Q: The target is a thioredoxin-like fold domain-containing protein from Burkholderiales.

Target sequence: MAPATPTALPTPASLRGAAQAAAALGEPLVVMTTLAGCPYCDLVRNHHLLPMRRAGQVQAVQIDTRDRASNLQGFHGETTTPAEQAGVWKARFTPTVLFLGPQGQELAERLVGVAVADFYGEYLDTRLQEARKRLR

Starting minibinder sequence: SARVALILFNIRLAMQRLFAELDPDEDPEDVFDEVKTMLRQEAKPEDQPAMLRTVRRDYRQLLREYRRRLQ

The predicted pose of the binder on its target:
């Protein structure tokens, strides 16, 4: 039986590891902050990031802003949690989408929330192009 | 315009959610900073100065309400 279509992005064990792997492909690590019961998180994930990831067009992961239990390796080797890391980034609002380089540097301006859903794909494409240029 | 009204409506909702989840030891200016980013991403540059005045007014109102809840 074929596996069900995923409804979540992977959650990384290591931000540095994931960002380094993405950079090796010439891509930013795209991190989406998320919560259960967040309709705009579902919109961004299902309409944009999951289809793009399946097509090999983006290196995207998610972190849950209320997850205080899971270990997450940060960009400098420290152990943190998804909730703590969202606080460090000041990215508590979900969805927030970050475009990160291999040292954790933001390669393009983050996207905060969704105000006009029809334009979100264009905002995302613009940020991805900018981030890719910075990695070249 | 309808787009401006929609953006401002969603920014106010975002601020309400952010204040509802703000820990007492966190800086409320972080709420305003997050929604300024949202404004920049969504609004046309020519509309942003007037819209920012509205967002700041709403922020001040919500900040007063937040502070009253802490008392």
């Amino acid at each position: 039986m074929a596996p069900a279509t995923p409804t979540a992005l992977p959650t990384p064990a290591s931000l540095r590891g994931a960002a380094q792997a993405a950079a090796a492909l010439g891509e930013p690590l795209v991190v989406m902050t998320t919560l259960a019961g967040c309709p705009y998180c579902d919109l961004v994930r299902n309409h944009h990031l999951l289809p793009m990831r399946r097509a090999g067009q983006v290196q995207a992961v998610q972190i849950d802003t209320r997850d205080r239990a899971s270990n997450l390796q940060g960009f400098h080797g420290e152990t943190t949690t998804p909730a703590e890391q969202a606080g460090v980034w000041k990215a508590r609002f979900t969805p927030t989408v970050l475009f990160l380089g291999p040292q954790g540097q933001e390669l393009a301006e983050r996207l905060v929330g969704v105000a006009v859903a029809d334009f979100y794909g264009e905002y995302l494409d613009t940020r991805l192009q900018e981030a890719r240029k910075r990695l070249r | 315009s309808a787009r401006v009204a929609l953006i401002l409506f969603n920014i106010r909702l975002a601020m309400q959610r952010l204040f509802a989840e703000l820990d007492p030891d966190e800086d409320p200016e972080d709420v305003f900073d997050e929604v300024k980013t949202m404004l920049r991403q969504e609004a046309k540059p020519e509309d942003q100065p007037a819209m920012l005045r509205t967002v700041r007014r709403d922020y001040r109102q919500l900040l007063r309400e937040y502070r009253r809840r802490l008392q």

A: All the structures and binding outcomes here come from computation, and none is measured.

Q: Does Q41→I in the binder help or hurt?

A: It hurts predicted binding. Q41, on the binder's second helix, rests against target L111 and V112 and hydrogen-bonds to the backbone of V112 and G113. An isoleucine side chain cannot make those bonds, a likely reason for the drop, though the mutant has no reliably modelled position.

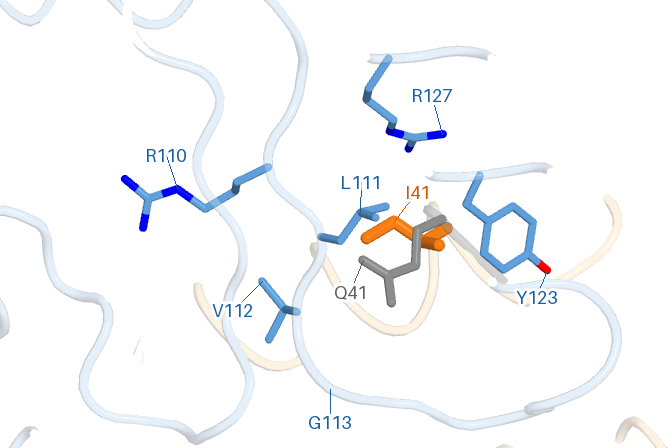
Binder Q41→I near target L111, V112 and G113, with the old side chain gray, the new one orange and target residues blue. Dashes in these pictures mark polar contacts in a single prediction; only those that persist from model to model count as bonds in the text.

Q: Does L6→S + Q41→I push affinity up or down?

A: Far down, in the prediction. Binder L6, on the first helix, only grazes target A115 and V116, yet the pair fares worse than Q41→I alone, suggesting that serine adds a cost. The modelled complex is too uncertain to show why.

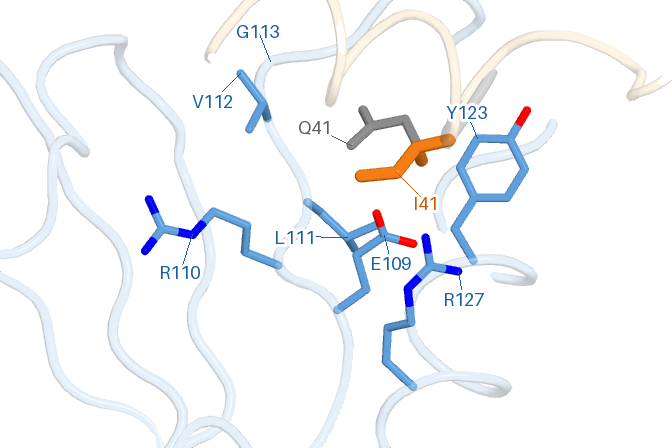
Q41→I, with the mutant overlaid on the parent's pose, near target L111, V112 and G113.

Q: True or false: L18→Y + Q41→F would boost affinity.

A: False; predicted affinity falls steeply. Binder L18 lies against target F93, where tyrosine may be too bulky, and phenylalanine at 41 lacks the amide that bonds to the target backbone. The mutant cannot be placed with confidence, and either swap could be responsible.

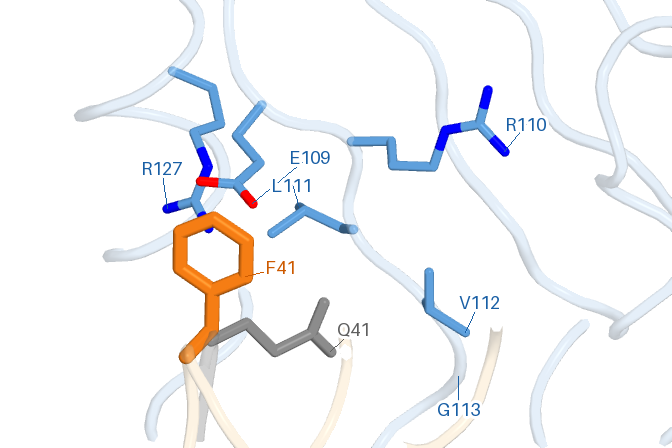
Q41→F beside target E109, L111, V112 and G113.

Q: What verdict would you give E21→Y?

A: Unfavourable; computed binding goes down. E21, on the binder's first helix, forms a salt bridge with target R66. Tyrosine removes the negative charge, which plausibly explains the loss, although the mutant's own contacts are uncertain.

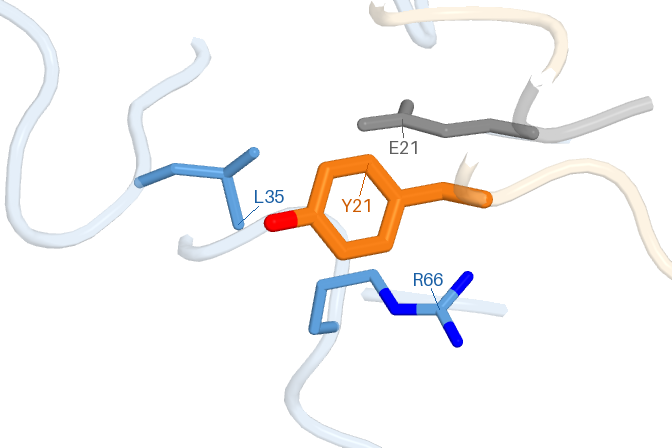
E21→Y beside target L35 and R66.

Q: Does the E34→D mutant lose affinity?

A: No, it is predicted to gain a great deal, and it becomes the parent sequence. On the binder's second helix, E34 hydrogen-bonds to the backbone of target R92, whereas D34 sits against target V112. Binder M38 also loses contact with target A115. Aspartate keeps the charge on a shorter side chain and may fit more easily, but these contacts do not explain so large a gain.

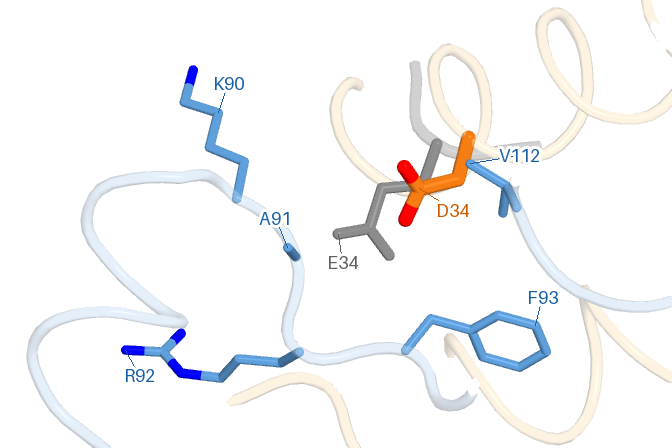
E34→D near target R92, F93 and V112.

Q: Does adding L18→A + V35→G help or hurt?

A: It helps greatly in the prediction, and both swaps join the parent sequence. Binder L18 touches target F93, while the smaller A18 meets both R92 and F93. Binder V35 has no stable target contact, and G35 just brushes F93.

Binder M15, E21 and L22 now lie against target F93, L35 and R92 respectively, though binder R17 lets go of target F93 and T94. Less bulk may let the helices settle around the target's R92–F93 loop, but neither swap can be credited alone.

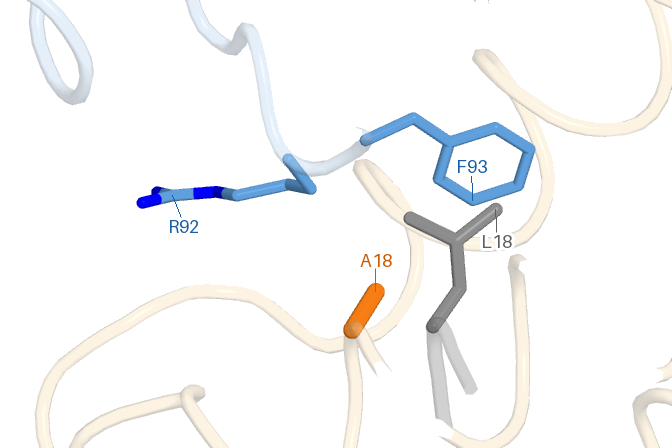
L18→A beside target R92 and F93.

Q: In your opinion, does I7→K + R40→S move affinity up or down?

A: Sharply down, as modelled. Binder I7 contacts target A115 and V116, and lysine keeps only V116. Serine gives up binder R40's salt bridge to target E109. Binder M15, A18 and L22 also lose contacts on the target's R92–F93 loop, although binder D23 gains a salt bridge there. The missing E109 pairing or the new charge beside a nonpolar patch could be the cause.

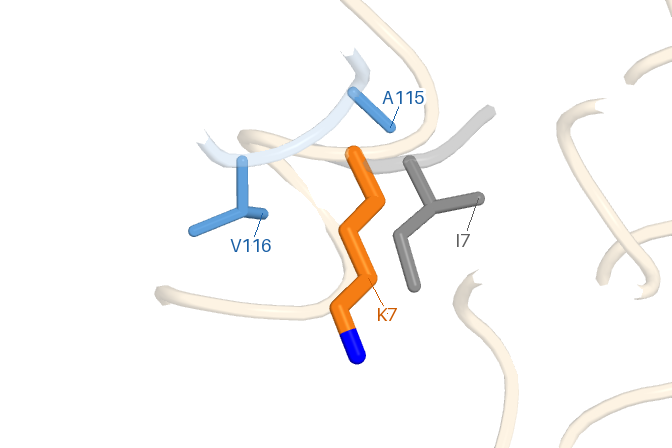
I7→K beside target A115 and V116.

Q: True or false: A14→M + M38→A + E42→Y would raise affinity.

A: True, predicted affinity goes up, and this becomes the parent sequence. Binder A14 touches only target F93, while M14 also reaches G113, V114 and A115. Binder position 38 does the reverse, withdrawing from target V112–A115 and keeping F93. The long nonpolar side chain effectively moves from one helix to the other.

Binder E42 hydrogen-bonds to target Y123 and the A115 backbone. Y42 instead bonds to the G113 backbone and lies along G113–V116 and Y123. The small A38 may make room for both larger residues, though the individual contributions cannot be separated.

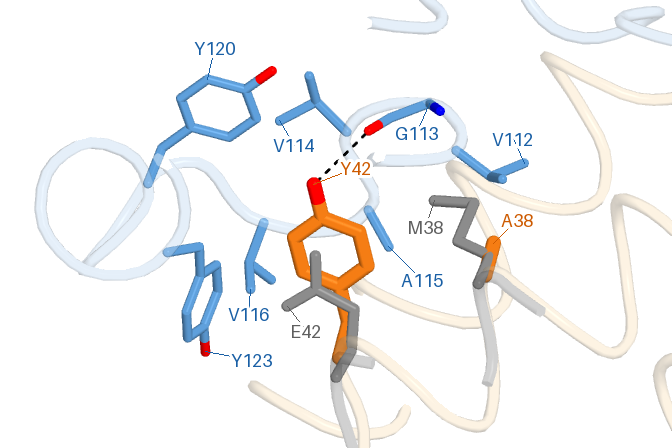
E42→Y + M38→A near target V112–V116 and Y123.

Q: What is your verdict on N10→I + D34→F?

A: Strongly unfavourable; modelled binding drops. In the current parent sequence, N10 hydrogen-bonds to target Y40 and the A115 backbone, and D34 to the backbone of target R92 and F93. The replacements still touch the target, I10 at A115 and F34 at F93 and V112, but those bonds vanish. Nonpolar contact seems a poor substitute at one or both sites.

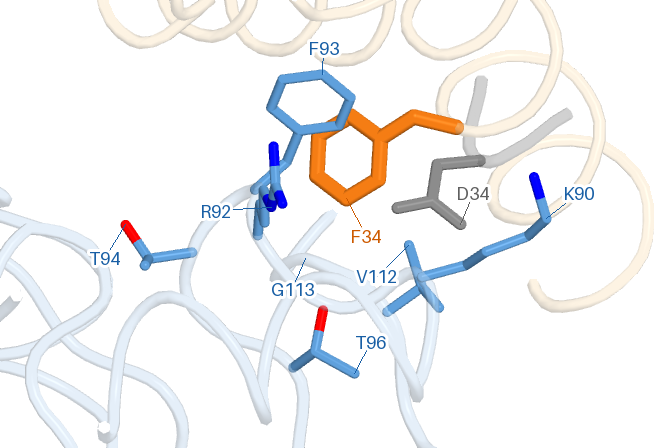
D34→F among target R92, F93 and V112.

Q: Does the I7→F + D23→E + E26→W mutant lose affinity?

A: Yes, a loss is predicted. Binder F7 only skims target V114 and V116, where isoleucine sits against A115 and V116. In the binder's loop, E23 preserves the salt bridge to target R68, while W26 touches target G87 and R92 but forfeits the salt bridge to R92. Binder N10 also loses its hold on target A115. Either ring could be at fault, with the conservative D23→E a less likely cause.

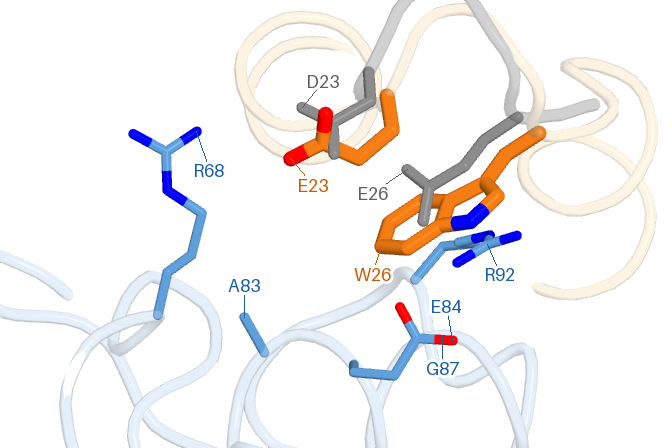
E26→W + D23→E near target R68, G87 and R92.

Q: Does N10→F + D34→F help or hurt?

A: It hurts predicted binding badly. Binder F10 leans on target Y40, and F34 on target F93 and V112, but the hydrogen bonds of N10 and D34 are gone again. Placing rings beside the target's aromatic residues apparently does not compensate.

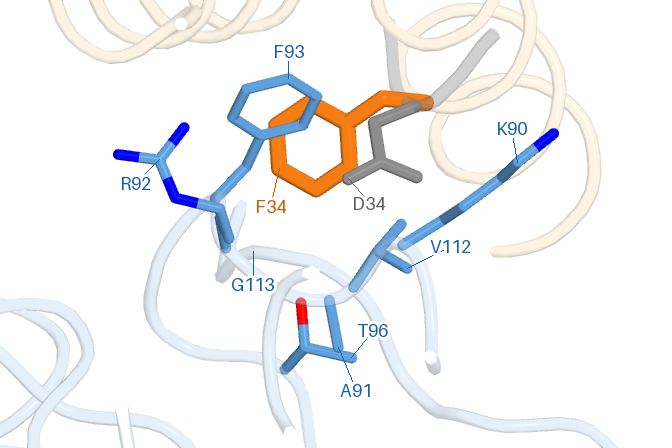
D34→F near target K90, R92, F93 and V112.

Q: Which way does I7→S push affinity?

A: Neither direction, it seems; predicted binding is about level, and the parent sequence keeps I7. Serine makes only glancing contact with target A115 and V116, but binder I11 picks up A115 and binder Y42 picks up target Y120. Those gains may offset the loss, so isoleucine's packing looks dispensable.

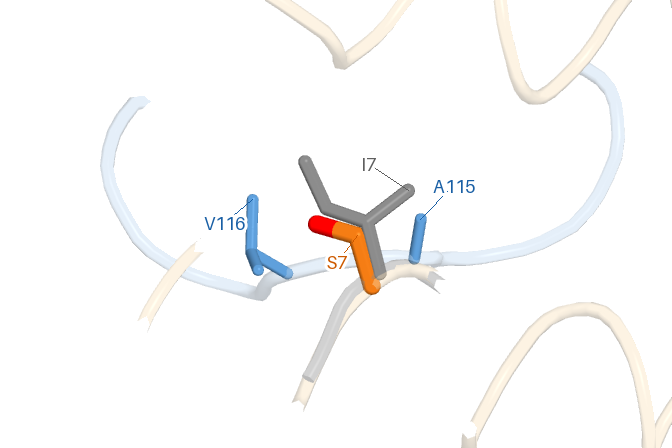
I7→S beside target A115 and V116.

Q: True or false: R3→Y + I11→M + T37→F would strengthen binding.

A: False; computed affinity goes down. Binder position 3 trades a salt bridge with target D118 for contact with V116 and F119. Binder M11 settles on target F93, which I11 only brushes, and binder F37 extends beyond target V112 to E109 and R110. However, binder L6 loses target V116, and binder Y42 loses V114 and V116. The added bulk may cost better contacts than it brings.

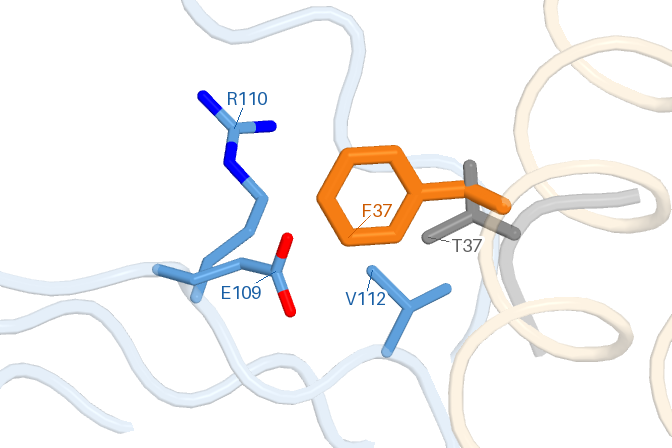
T37→F beside target E109, R110 and V112.

Q: How would you judge N10→Q + D34→N + Y42→N?

A: Very unfavourable for predicted binding. Binder Q10 still touches target Y40 and A115, but without N10's hydrogen bonds. Binder N34 bonds to the backbone of target K90 instead of R92 and F93, and N42 retains only target A115 from tyrosine's broad footprint. Polarity alone appears insufficient, with length, charge or ring size possibly mattering too.

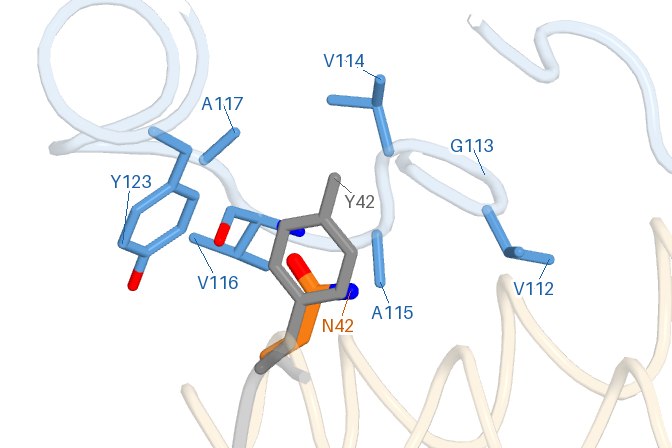
Y42→N near target G113, A115, V116 and Y123.

Q: Does R17→Q + D34→L + Y42→N cost affinity?

A: Yes, a large loss is expected. Binder R17 touches target L35 and bonds to the G37 backbone, whereas glutamine shifts to target F93. Binder L34 stays against target F93 and V112 without aspartate's backbone bonds. Binder N42 touches target A115 and bonds to Y123, but covers much less than tyrosine. Any of these changes could contribute.

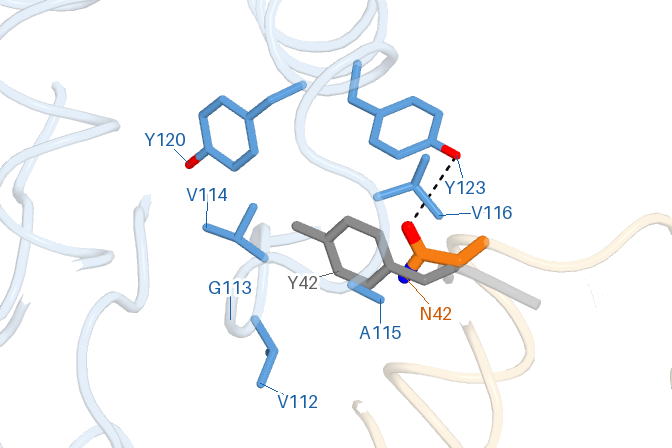
Y42→N near target V114, A115, Y120 and Y123.

Q: Does N10→Q + D34→G + T37→E help or hurt?

A: It hurts severely in the prediction, and no dependable bound arrangement emerges. Judging from the parent sequence, glutamine may disturb N10's hydrogen bonds, glycine removes the side chain that engages the target's R92–F93 backbone, and glutamate puts a charge where binder T37 meets the target's nonpolar V112.

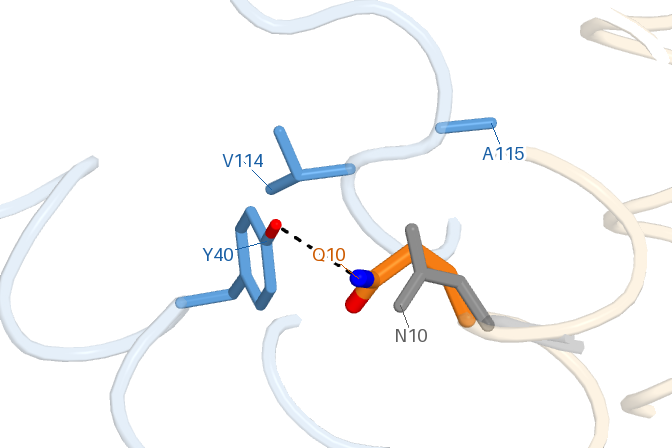
N10→Q beside target Y40, V114 and A115.

Q: Which sequence ranks best overall?

A: The one carrying A14→M + L18→A + E34→D + V35→G + M38→A + E42→Y. It has a confidently modelled interface and is predicted to bind far better than the start.

Its sequence: SARVALILFNIRLMMQRAFAELDPDEDPEDVFDDGKTALRQYAKPEDQPAMLRTVRRDYRQLLREYRRRLQ

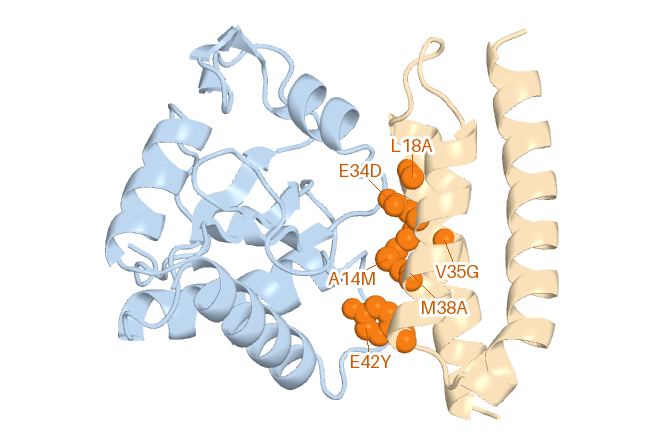
The whole final complex, with the target pale blue, the binder pale orange and side chains that differ from the start as orange spheres.

Q: What does this target want from a binder?

A: The predictions favour close packing and backbone hydrogen bonds along the target's R92–F93 and V112–V116 loops. On the binder, the clearest preferences are the short aspartate over glutamate at 34, glutamine over isoleucine at 41, and glutamate over tyrosine at 21, opposite target R66.

The other preferences come from combined swaps and are less certain. They favour small binder residues at 18, 35 and 38, methionine at 14, a broadly packed tyrosine at 42 and a hydrogen-bonding asparagine at 10. Around these, binder R3, D23, E26 and R40 pair with the opposite charges of target D118, R68, R92 and E109 respectively. Binder position 7 tolerates serine.

The predictions argue against trading hydrogen bonds or salt bridges for bulk alone, and against assuming that a similar polar residue will do. Every mutant that replaces D34 ranks far lower, though always with other swaps alongside.